Side-chain replacements in a minibinder against CheW

A surface made of exposed hydrophobic side chains, loop backbone and scattered charges poses a mixed problem: a binder has to cover the nonpolar parts without stranding polar groups away from water. This site on the chemotaxis protein CheW from Sporolactobacillus was such a surface, with a proline-containing loop, neighbouring strands and a helical stretch near the C-terminus.

CheW sequence: MTIDSEEYSGISVFVGAHEVGLLIKDIQEIIEPVSTFPVPVTDSSLEGLISLRGSVLPVIALKLILHASQSPFTNKDKKYVICAADSKIAALDVDAVGDTFTFDSNQLSDSNYDDQTGIITKQVELSGKTLQILNVSELIQLTSGLNKTTREAIGYSLTN

Starting minibinder, 78 residues: PTLEEYLEEFLKEYGVTDPISIKALKLLVKELDKAIRKGKISFKGAVYILKFFVKHAKYYGEHAEKAVKWWVENLLNN

Co-folded model of the target and the binder:
Amino acid sequence: MTIDSEEYSGISVFVGAHEVGLLIKDIQEIIEPVSTFPVPVTDSSLEGLISLRGSVLPVIALKLILHASQSPFTNKDKKYVICAADSKIAALDVDAVGDTFTFDSNQLSDSNYDDQTGIITKQVELSGKTLQILNVSELIQLTSGLNKTTREAIGYSLTN
Amino acid sequence: PTLEEYLEEFLKEYGVTDPISIKALKLLVKELDKAIRKGKISFKGAVYILKFFVKHAKYYGEHAEKAVKWWVENLLNN
């Protein structure tokens, strides 16, 4: 009952038909989608850049990273969830925002969910379900830098 | 041909005349030249990157310099 810590609360989001959680401590705000502008030599998981209050930040195509299937939501439901971790900021492109939730430390555990990317490292046991939690730090890190195909195309060297 | 000469060719090819975009693209040329000198990218790769930014300049508008800086800081130099 002394639980007003952001570390003990989150909000669910929908990516395709799948529901995943985000911790409130990782969220700065939720906005309506805005048009992106392209940048070269990124993998498909980066939709482009947006401008927010004079700064630019990437938009992550979370649907592609999670290999999500057909969404039951319409484009009007889509949101950008502005997230921050490790002094980096990104917008997560989600198909819809769900409900807030709270939990205590005994409901949170390590997850071995195989998403092929390692961006789901925790899960929360809620009444009646287990909710997989996105690791925002790992997600931002996954989409940073140039992928292998792009590096080869431009002769990119990591060793300098 | 230098990257500056390729920039001039691409500006004509894609019809980019606005001073905001041109300023940002000149900044990009300087950063690409540095990357080539450090052996970080090939000259052909730098030309490809430059062409991409010139081709898409209309999408950046007033954000052109910030888009170039974000890309350099987070993808090229990361």
């Amino acid at each position: 009952m002394t639980i007003d810590s952001e570390e003990y609360s989150g909000i669910s989001v929908f990516v395709g038909a799948h529901e995943v959680g985000l911790l409130i401590k990782d969220i700065q705000e939720i906005i309506e989608p805005v048009s992106t502008f392209p940048v070269p030599v990124t993998d498909s998981s980066l939709e482009g850049l947006i401008s927010l209050r004079g700064s630019v930040l990437p938009v992550i195509a979370l649907k592609l990273i999670l290999h999500a299937s057909q969404s039951p939501f319409t484009n009007k439901d889509k949101k950008y969830v502005i997230c921050a971790a490790d002094s980096k900021i990104a917008a997560l492109d989600v198909d819809a925002v769900g409900d807030t939730f709270t939990f205590d430390s005994n409901q949170l555990s390590d997850s071995n969910y195989d998403d092929q990317t390692g961006i789901i490292t925790k899960q929360v046991e809620l009444s009646g379900k287990t909710l997989q939690i996105l690791n925002v730090s790992e997600l931002i890190q996954l989409t940073s830098g140039l992928n292998k195909t792009t590096r080869e195309a431009i002769g990119y060297s990591l060793t300098n | 041909p230098t990257l500056e000469e390729y920039l001039e060719e691409f500006l004509k090819e894609y019809g980019v005349t606005d001073p905001i975009s041109i300023k940002a693209l000149k900044l990009l040329v300087k950063e690409l030249d540095k990357a080539i000198r450090k052996g970080k990218i090939s000259f052909k790769g730098a030309v490809y990157i430059l062409k991409f930014f010139v081709k898409h300049a209309k999408y950046y508008g007033e954000h052109a310099e910030k888009a170039v800086k974000w890309w350099v800081e987070n993808l090229l130099n990361n």

In the starting model, binder helix 3 lay mainly along the target loop from F37 to V41. Helix 4 met the same loop and also reached target L46, L49, V56 and P58. Each variant was made from the running best and compared with it. All structures and effects on binding described here came from computation, and none was measured.

1. Y60→M was expected to bind about as well as the starting design, which remained the running best. In helix 3, the tyrosine had rested against target F37 and P38 and hydrogen bonded to the P38 backbone. Methionine only grazed them, and the binder shifted: its H63 gained a hydrogen bond to target S51, while its K40 and I41 lost contacts with target I154, Y156 and S157. The rearrangement may have offset the loss of the ring.

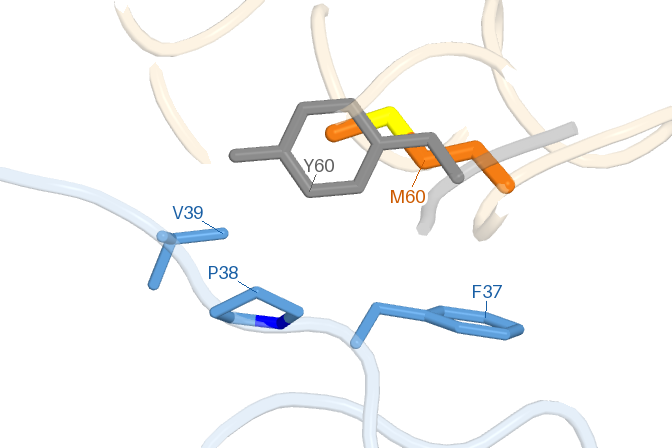
Y60→M beside target F37, P38 and V39, with the old side chain in gray, the new one in orange and target residues in blue. The close-ups each come from a single predicted structure, whose polar contacts are dashed; only those that persist from model to model count as bonds in the text.

2. G45→E gave a predicted stronger binder and became the running best. Glycine in helix 3 had hardly reached target I154, whereas glutamate formed a salt bridge with target R151 and lay against G155 and L158. Charge pairing, added surface and better helix propensity could all have helped. The changes at binder H63, K40 and I41 seen in the first variant recurred, so they were probably not enough to explain the gain.

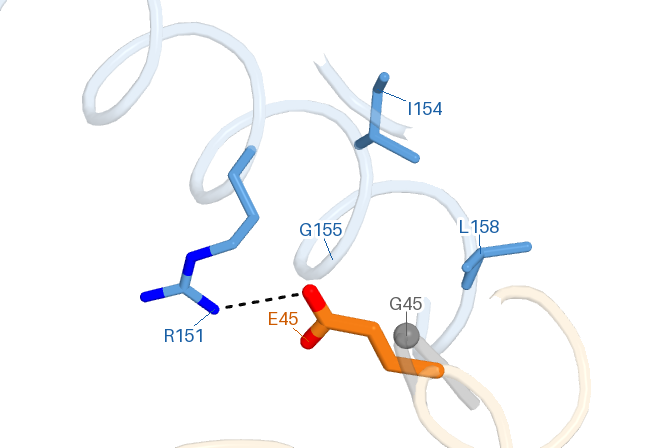
G45→E with target R151, I154, G155 and L158.

3. H56→N left predicted binding essentially unchanged and was not kept. Both histidine and asparagine at this helix 3 position sat against target P38, which suggested that a smaller neutral, polar side chain could do the work of the imidazole ring.

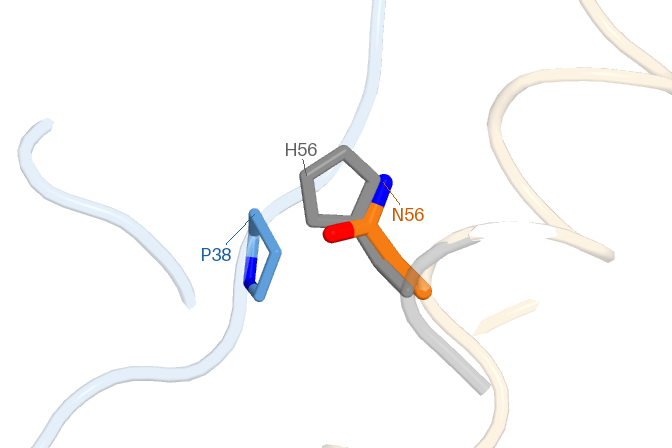
H56→N next to target P38.

4. With W70→V, the design was expected to be a far weaker binder, so tryptophan stayed. Its indole had extended from helix 4 across the hydrophobic patch of target L46, L49, V56 and P58. The valine variant could not be placed reliably on CheW, leaving no new contacts to interpret. Valine is nonpolar too, but it was presumably much too short to cover that patch.

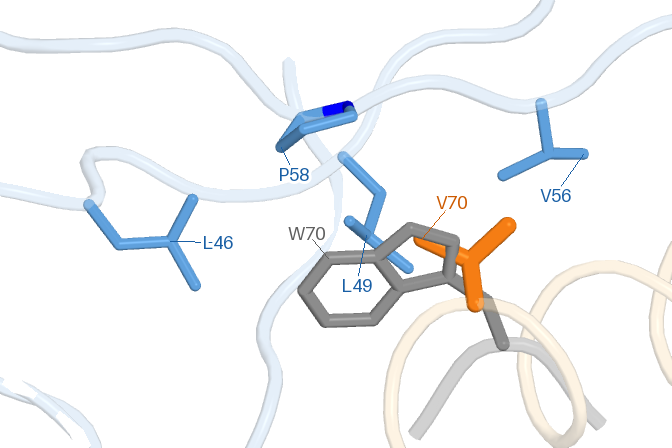
W70→V with target L46, L49, V56 and P58.

5. K66→Y produced a weaker binder in the prediction and was dropped. The helix 4 lysine had touched target G54 and V56 and donated a hydrogen bond to the G54 backbone. Tyrosine retained only V56. Elsewhere, binder W71 and L75 gained contact with target R151, while binder Y59 came away from target P38. The bulky ring may have disturbed how the helices sat on the loop.

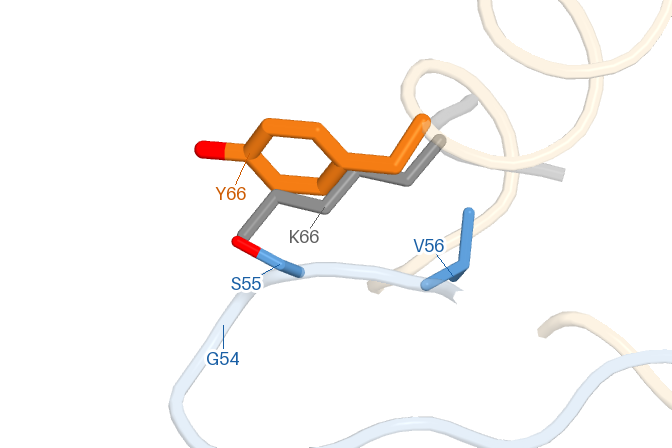
K66→Y near target G54, S55 and V56.

6. The L75→D variant was expected to be a weaker binder and was set aside. Leucine, near the end of helix 4, had leaned on target N147, with its backbone hydrogen bonded to target R151. Aspartate kept that bond and added a salt bridge to R151, and binder N78 gained a hydrogen bond to the target S144 backbone. However, binder E45 lost its own bridge to R151. The design seemed to have exchanged one ion pair for another while giving up nonpolar contact.

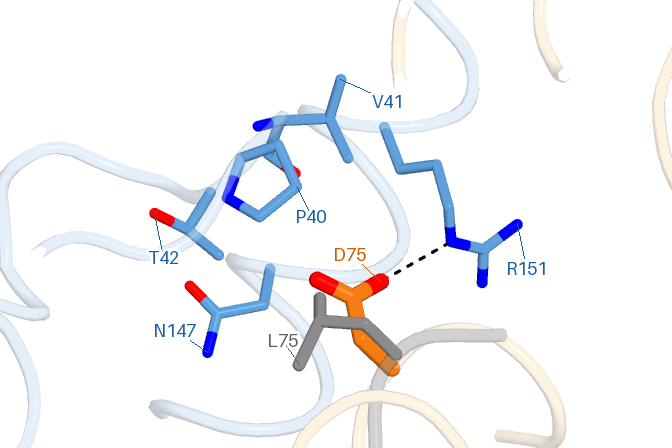
L75→D among target P40, V41, T42, N147 and R151.

7. K66→S made no appreciable difference to predicted binding, and lysine was retained. Serine still touched target V56 but lost both the contact and the hydrogen bond with target G54. That bond therefore appeared dispensable, and the penalty for tyrosine here more likely came from its size or shape.

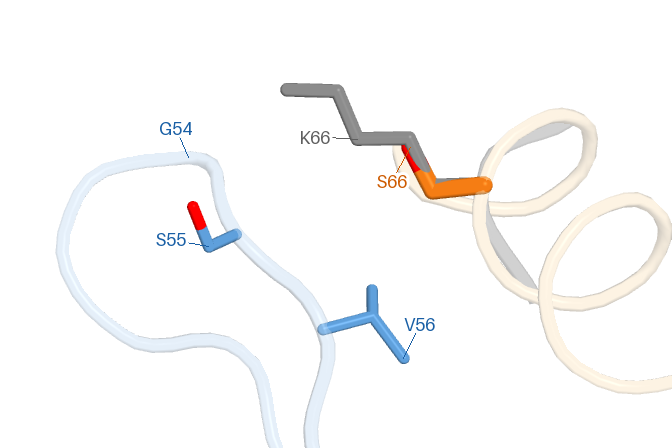
K66→S near target G54, S55 and V56.

8. A weaker binder was predicted for H56→D, which was not carried forward. Aspartate stayed against target P38 as histidine had, and binder W71 picked up contact with target R151, so the contacts did not explain the decline. Since the similarly shaped asparagine had been tolerated, a plausible cause was the cost of partly shielding a negative charge from water beside a proline.

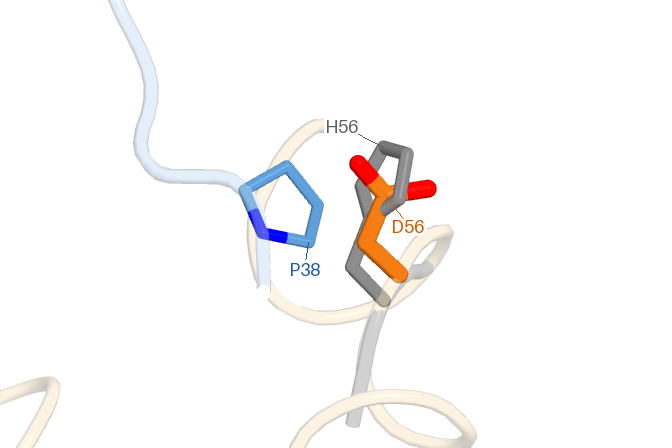
H56→D next to target P38.

9. H56→I was also expected to be a weaker binder, and histidine stayed. Isoleucine maintained the contact with target P38, but binder F52 lost touch with that proline and binder W71 with target V39. A side chain branched close to the backbone may have crowded the fit around the loop. Greater hydrophobicity was evidently not sufficient here.

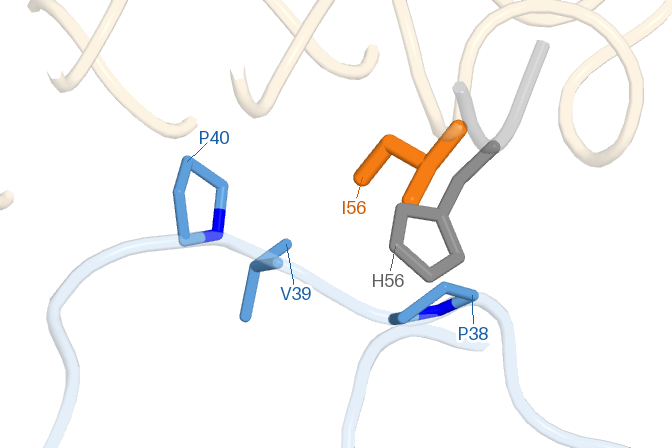
H56→I with target P38, V39 and P40.

10. W71→R was predicted to make a much weaker binder and was discarded. This helix 4 tryptophan had lain along target V39, P40 and V41 and hydrogen bonded to the P40 backbone. With arginine, no trustworthy arrangement of the complex emerged. Arginine can donate hydrogen bonds, but its flexible, charged side chain probably could not replace a broad ring that supplied both a donor and nonpolar cover.

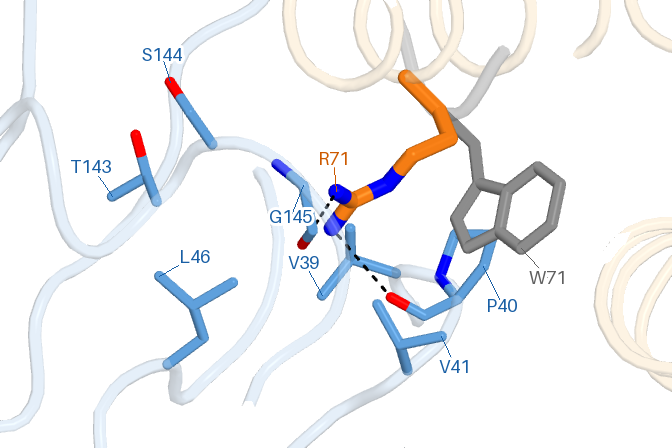
W71→R with target V39 to V41, L46 and T143 to G145.

11. After F53→N, the design was expected to be a far weaker binder, and the running best was unchanged. Phenylalanine in helix 3 had pressed against target P40, which asparagine scarcely reached. Aromatic faces pair well with proline rings, but the penalty was large for such a local change. The phenylalanine may also have supported the binder's own fold, something the interface contacts could not show.

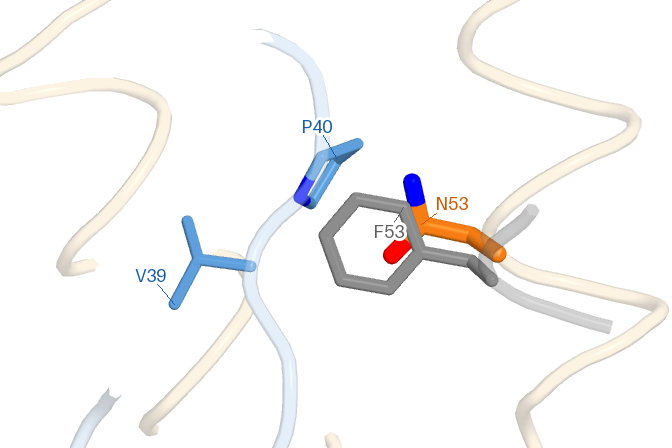
F53→N beside target V39 and P40.

12. L75→K led to a far weaker predicted binder and was rejected. Lysine left leucine's partners, target N147 and R151, to contact L46 and G145 and hydrogen bond with the target backbone at T143, G145 and L146. Binder E45, Y48 and N78 gained contacts too. Meanwhile, binder W70 lost target V56, and binder W71 lost its hydrogen bond to target P40. Unsettling the tryptophans probably outweighed the additions, and repulsion from R151 may have prompted the movement.

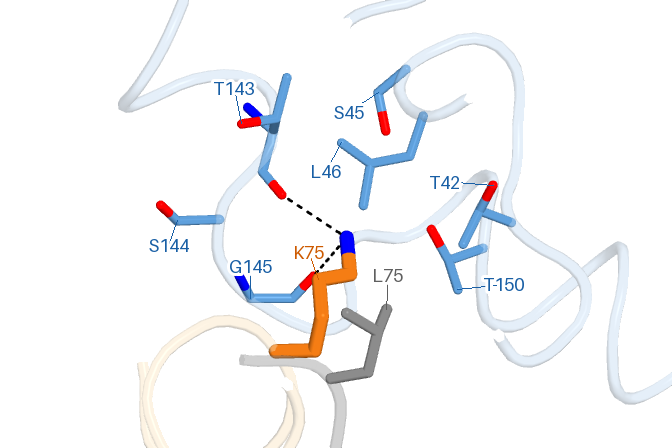
L75→K with target T42, S45, L46, T143 to G145 and T150.

13. A67→I was expected to be a stronger binder, and it joined E45 in the running best. Alanine in helix 4 had contacted only target F37, while isoleucine reached L49 as well. Binder Y59 also gained a hydrogen bond to the target T36 backbone. The larger aliphatic side chain likely filled spare room between hydrophobic residues of the loop and the strand.

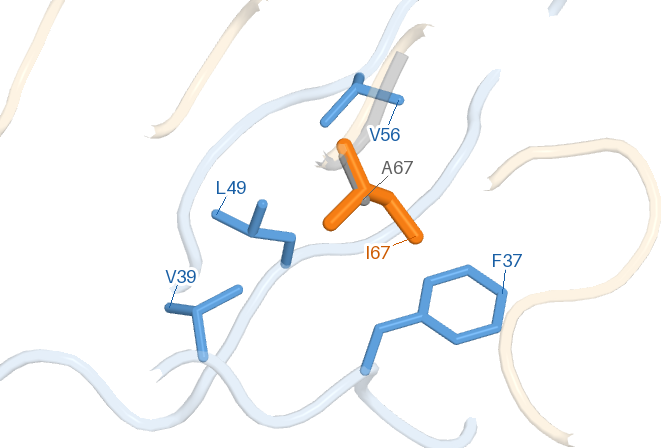
A67→I among target F37, V39, L49 and V56.

14. F52→G came out about level with the running best in predicted binding and was not adopted. The helix 3 phenylalanine had covered target P38, V39 and P40, whereas glycine merely brushed P40. Binder Y48 and W71 gained contacts with target I154 and R151, respectively, while binder E45 lost target L158 and binder Y59 lost target T36 and F37. These changes did not readily explain the tolerance, though the ring apparently contributed less than its footprint implied.

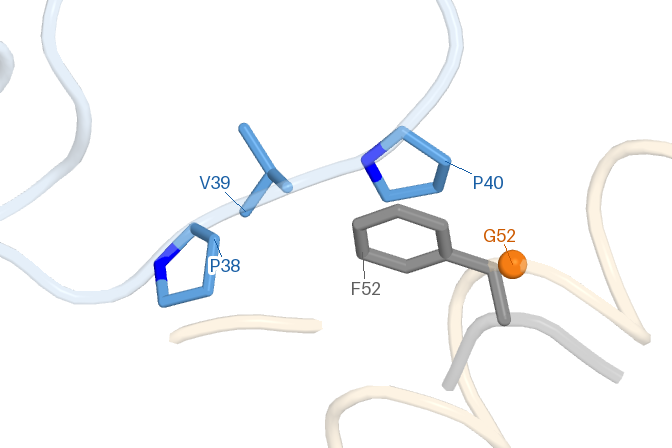
F52→G with target P38, V39 and P40.

15. Neither a stronger nor a weaker binder was expected from K44→M, so lysine remained. Both side chains at this helix 3 position made only glancing contact with target L158. The position was probably too peripheral for a nonpolar replacement to bury useful surface.

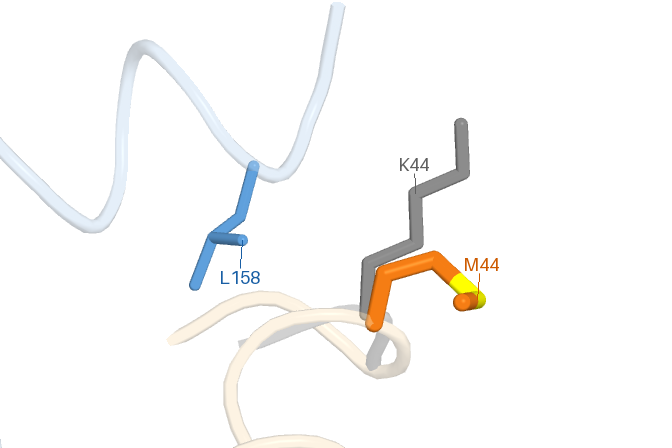
K44→M near target L158.

16. L75→I yielded a predicted stronger binder and was carried forward. Isoleucine preserved leucine's contact with target N147 and the backbone hydrogen bond to R151, and it also fitted against target T42 and R151. Binder N78 gained a hydrogen bond to the target S144 backbone and contact with K148. Moving the branch point seemed to improve the fit without introducing a charge, as aspartate and lysine had done.

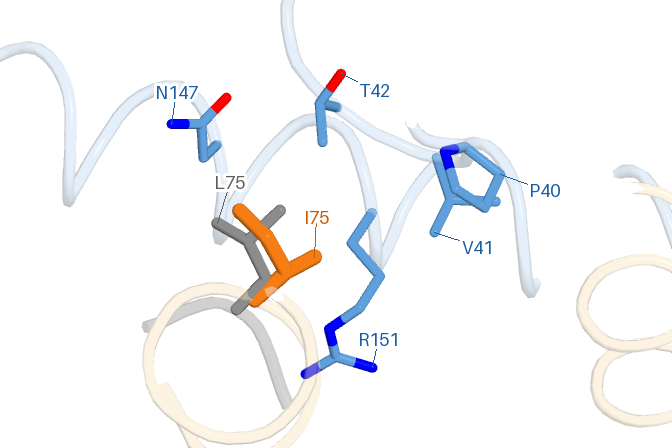
L75→I among target P40, V41, T42, N147 and R151.

17. W70→Y was expected to be a comparable binder, and the running best kept tryptophan. Tyrosine still covered target L49, V56 and P58, although it no longer reached L46. Binder F53 gained contact with target V39, and binder I67 lost target L49. Taken with the valine result, this suggested that the patch needed a large, flat side chain but did not require an indole.

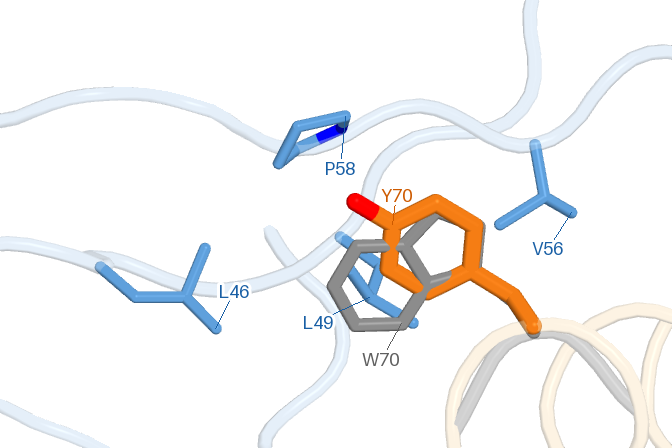
W70→Y with target L46, L49, V56 and P58.

The overall best design combined G45→E, A67→I and L75→I. It was expected to be a far stronger binder than the start, and its interface was modelled with confidence.

Final sequence: PTLEEYLEEFLKEYGVTDPISIKALKLLVKELDKAIRKGKISFKEAVYILKFFVKHAKYYGEHAEKIVKWWVENILNN

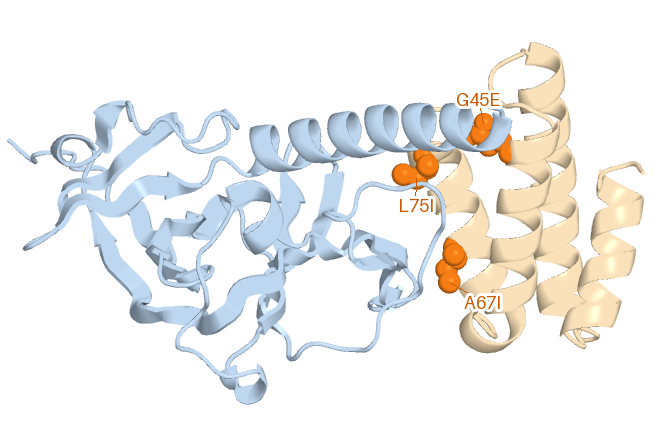
The whole final complex, with CheW in pale blue, the binder in pale orange and the side chains that differ from the start as orange spheres.

For this target, the predictions favored an aromatic core over the loop and the adjoining hydrophobic patch. Binder F53 met target P40, binder W71 spanned target V39 to V41 while bonding to the backbone, and binder position 70 covered target L49, V56 and P58 with either tryptophan or tyrosine. Around that core, they favored isoleucine at binder positions 67 and 75, and glutamate over glycine at 45. The glutamate's salt bridge was absent from the final model, where it still lay against target G155 and L158, so its value may not have depended on charge alone.

Other binder positions were more forgiving. Methionine at 44 or 60, glycine at 52, asparagine at 56 and serine at 66 each left predicted binding about the same, though they were never tried together. Position 56 did best with neutral polar side chains, and position 66 with lysine or serine.

The predictions argued against aspartate or isoleucine at binder position 56, tyrosine at 66 and a charge of either sign at 75, especially lysine. They also strongly disfavored trading the core rings at 53, 70 and 71 for the small, polar or charged side chains tried there. The designs they favored kept those rings seated on CheW and added close-fitting contact around them.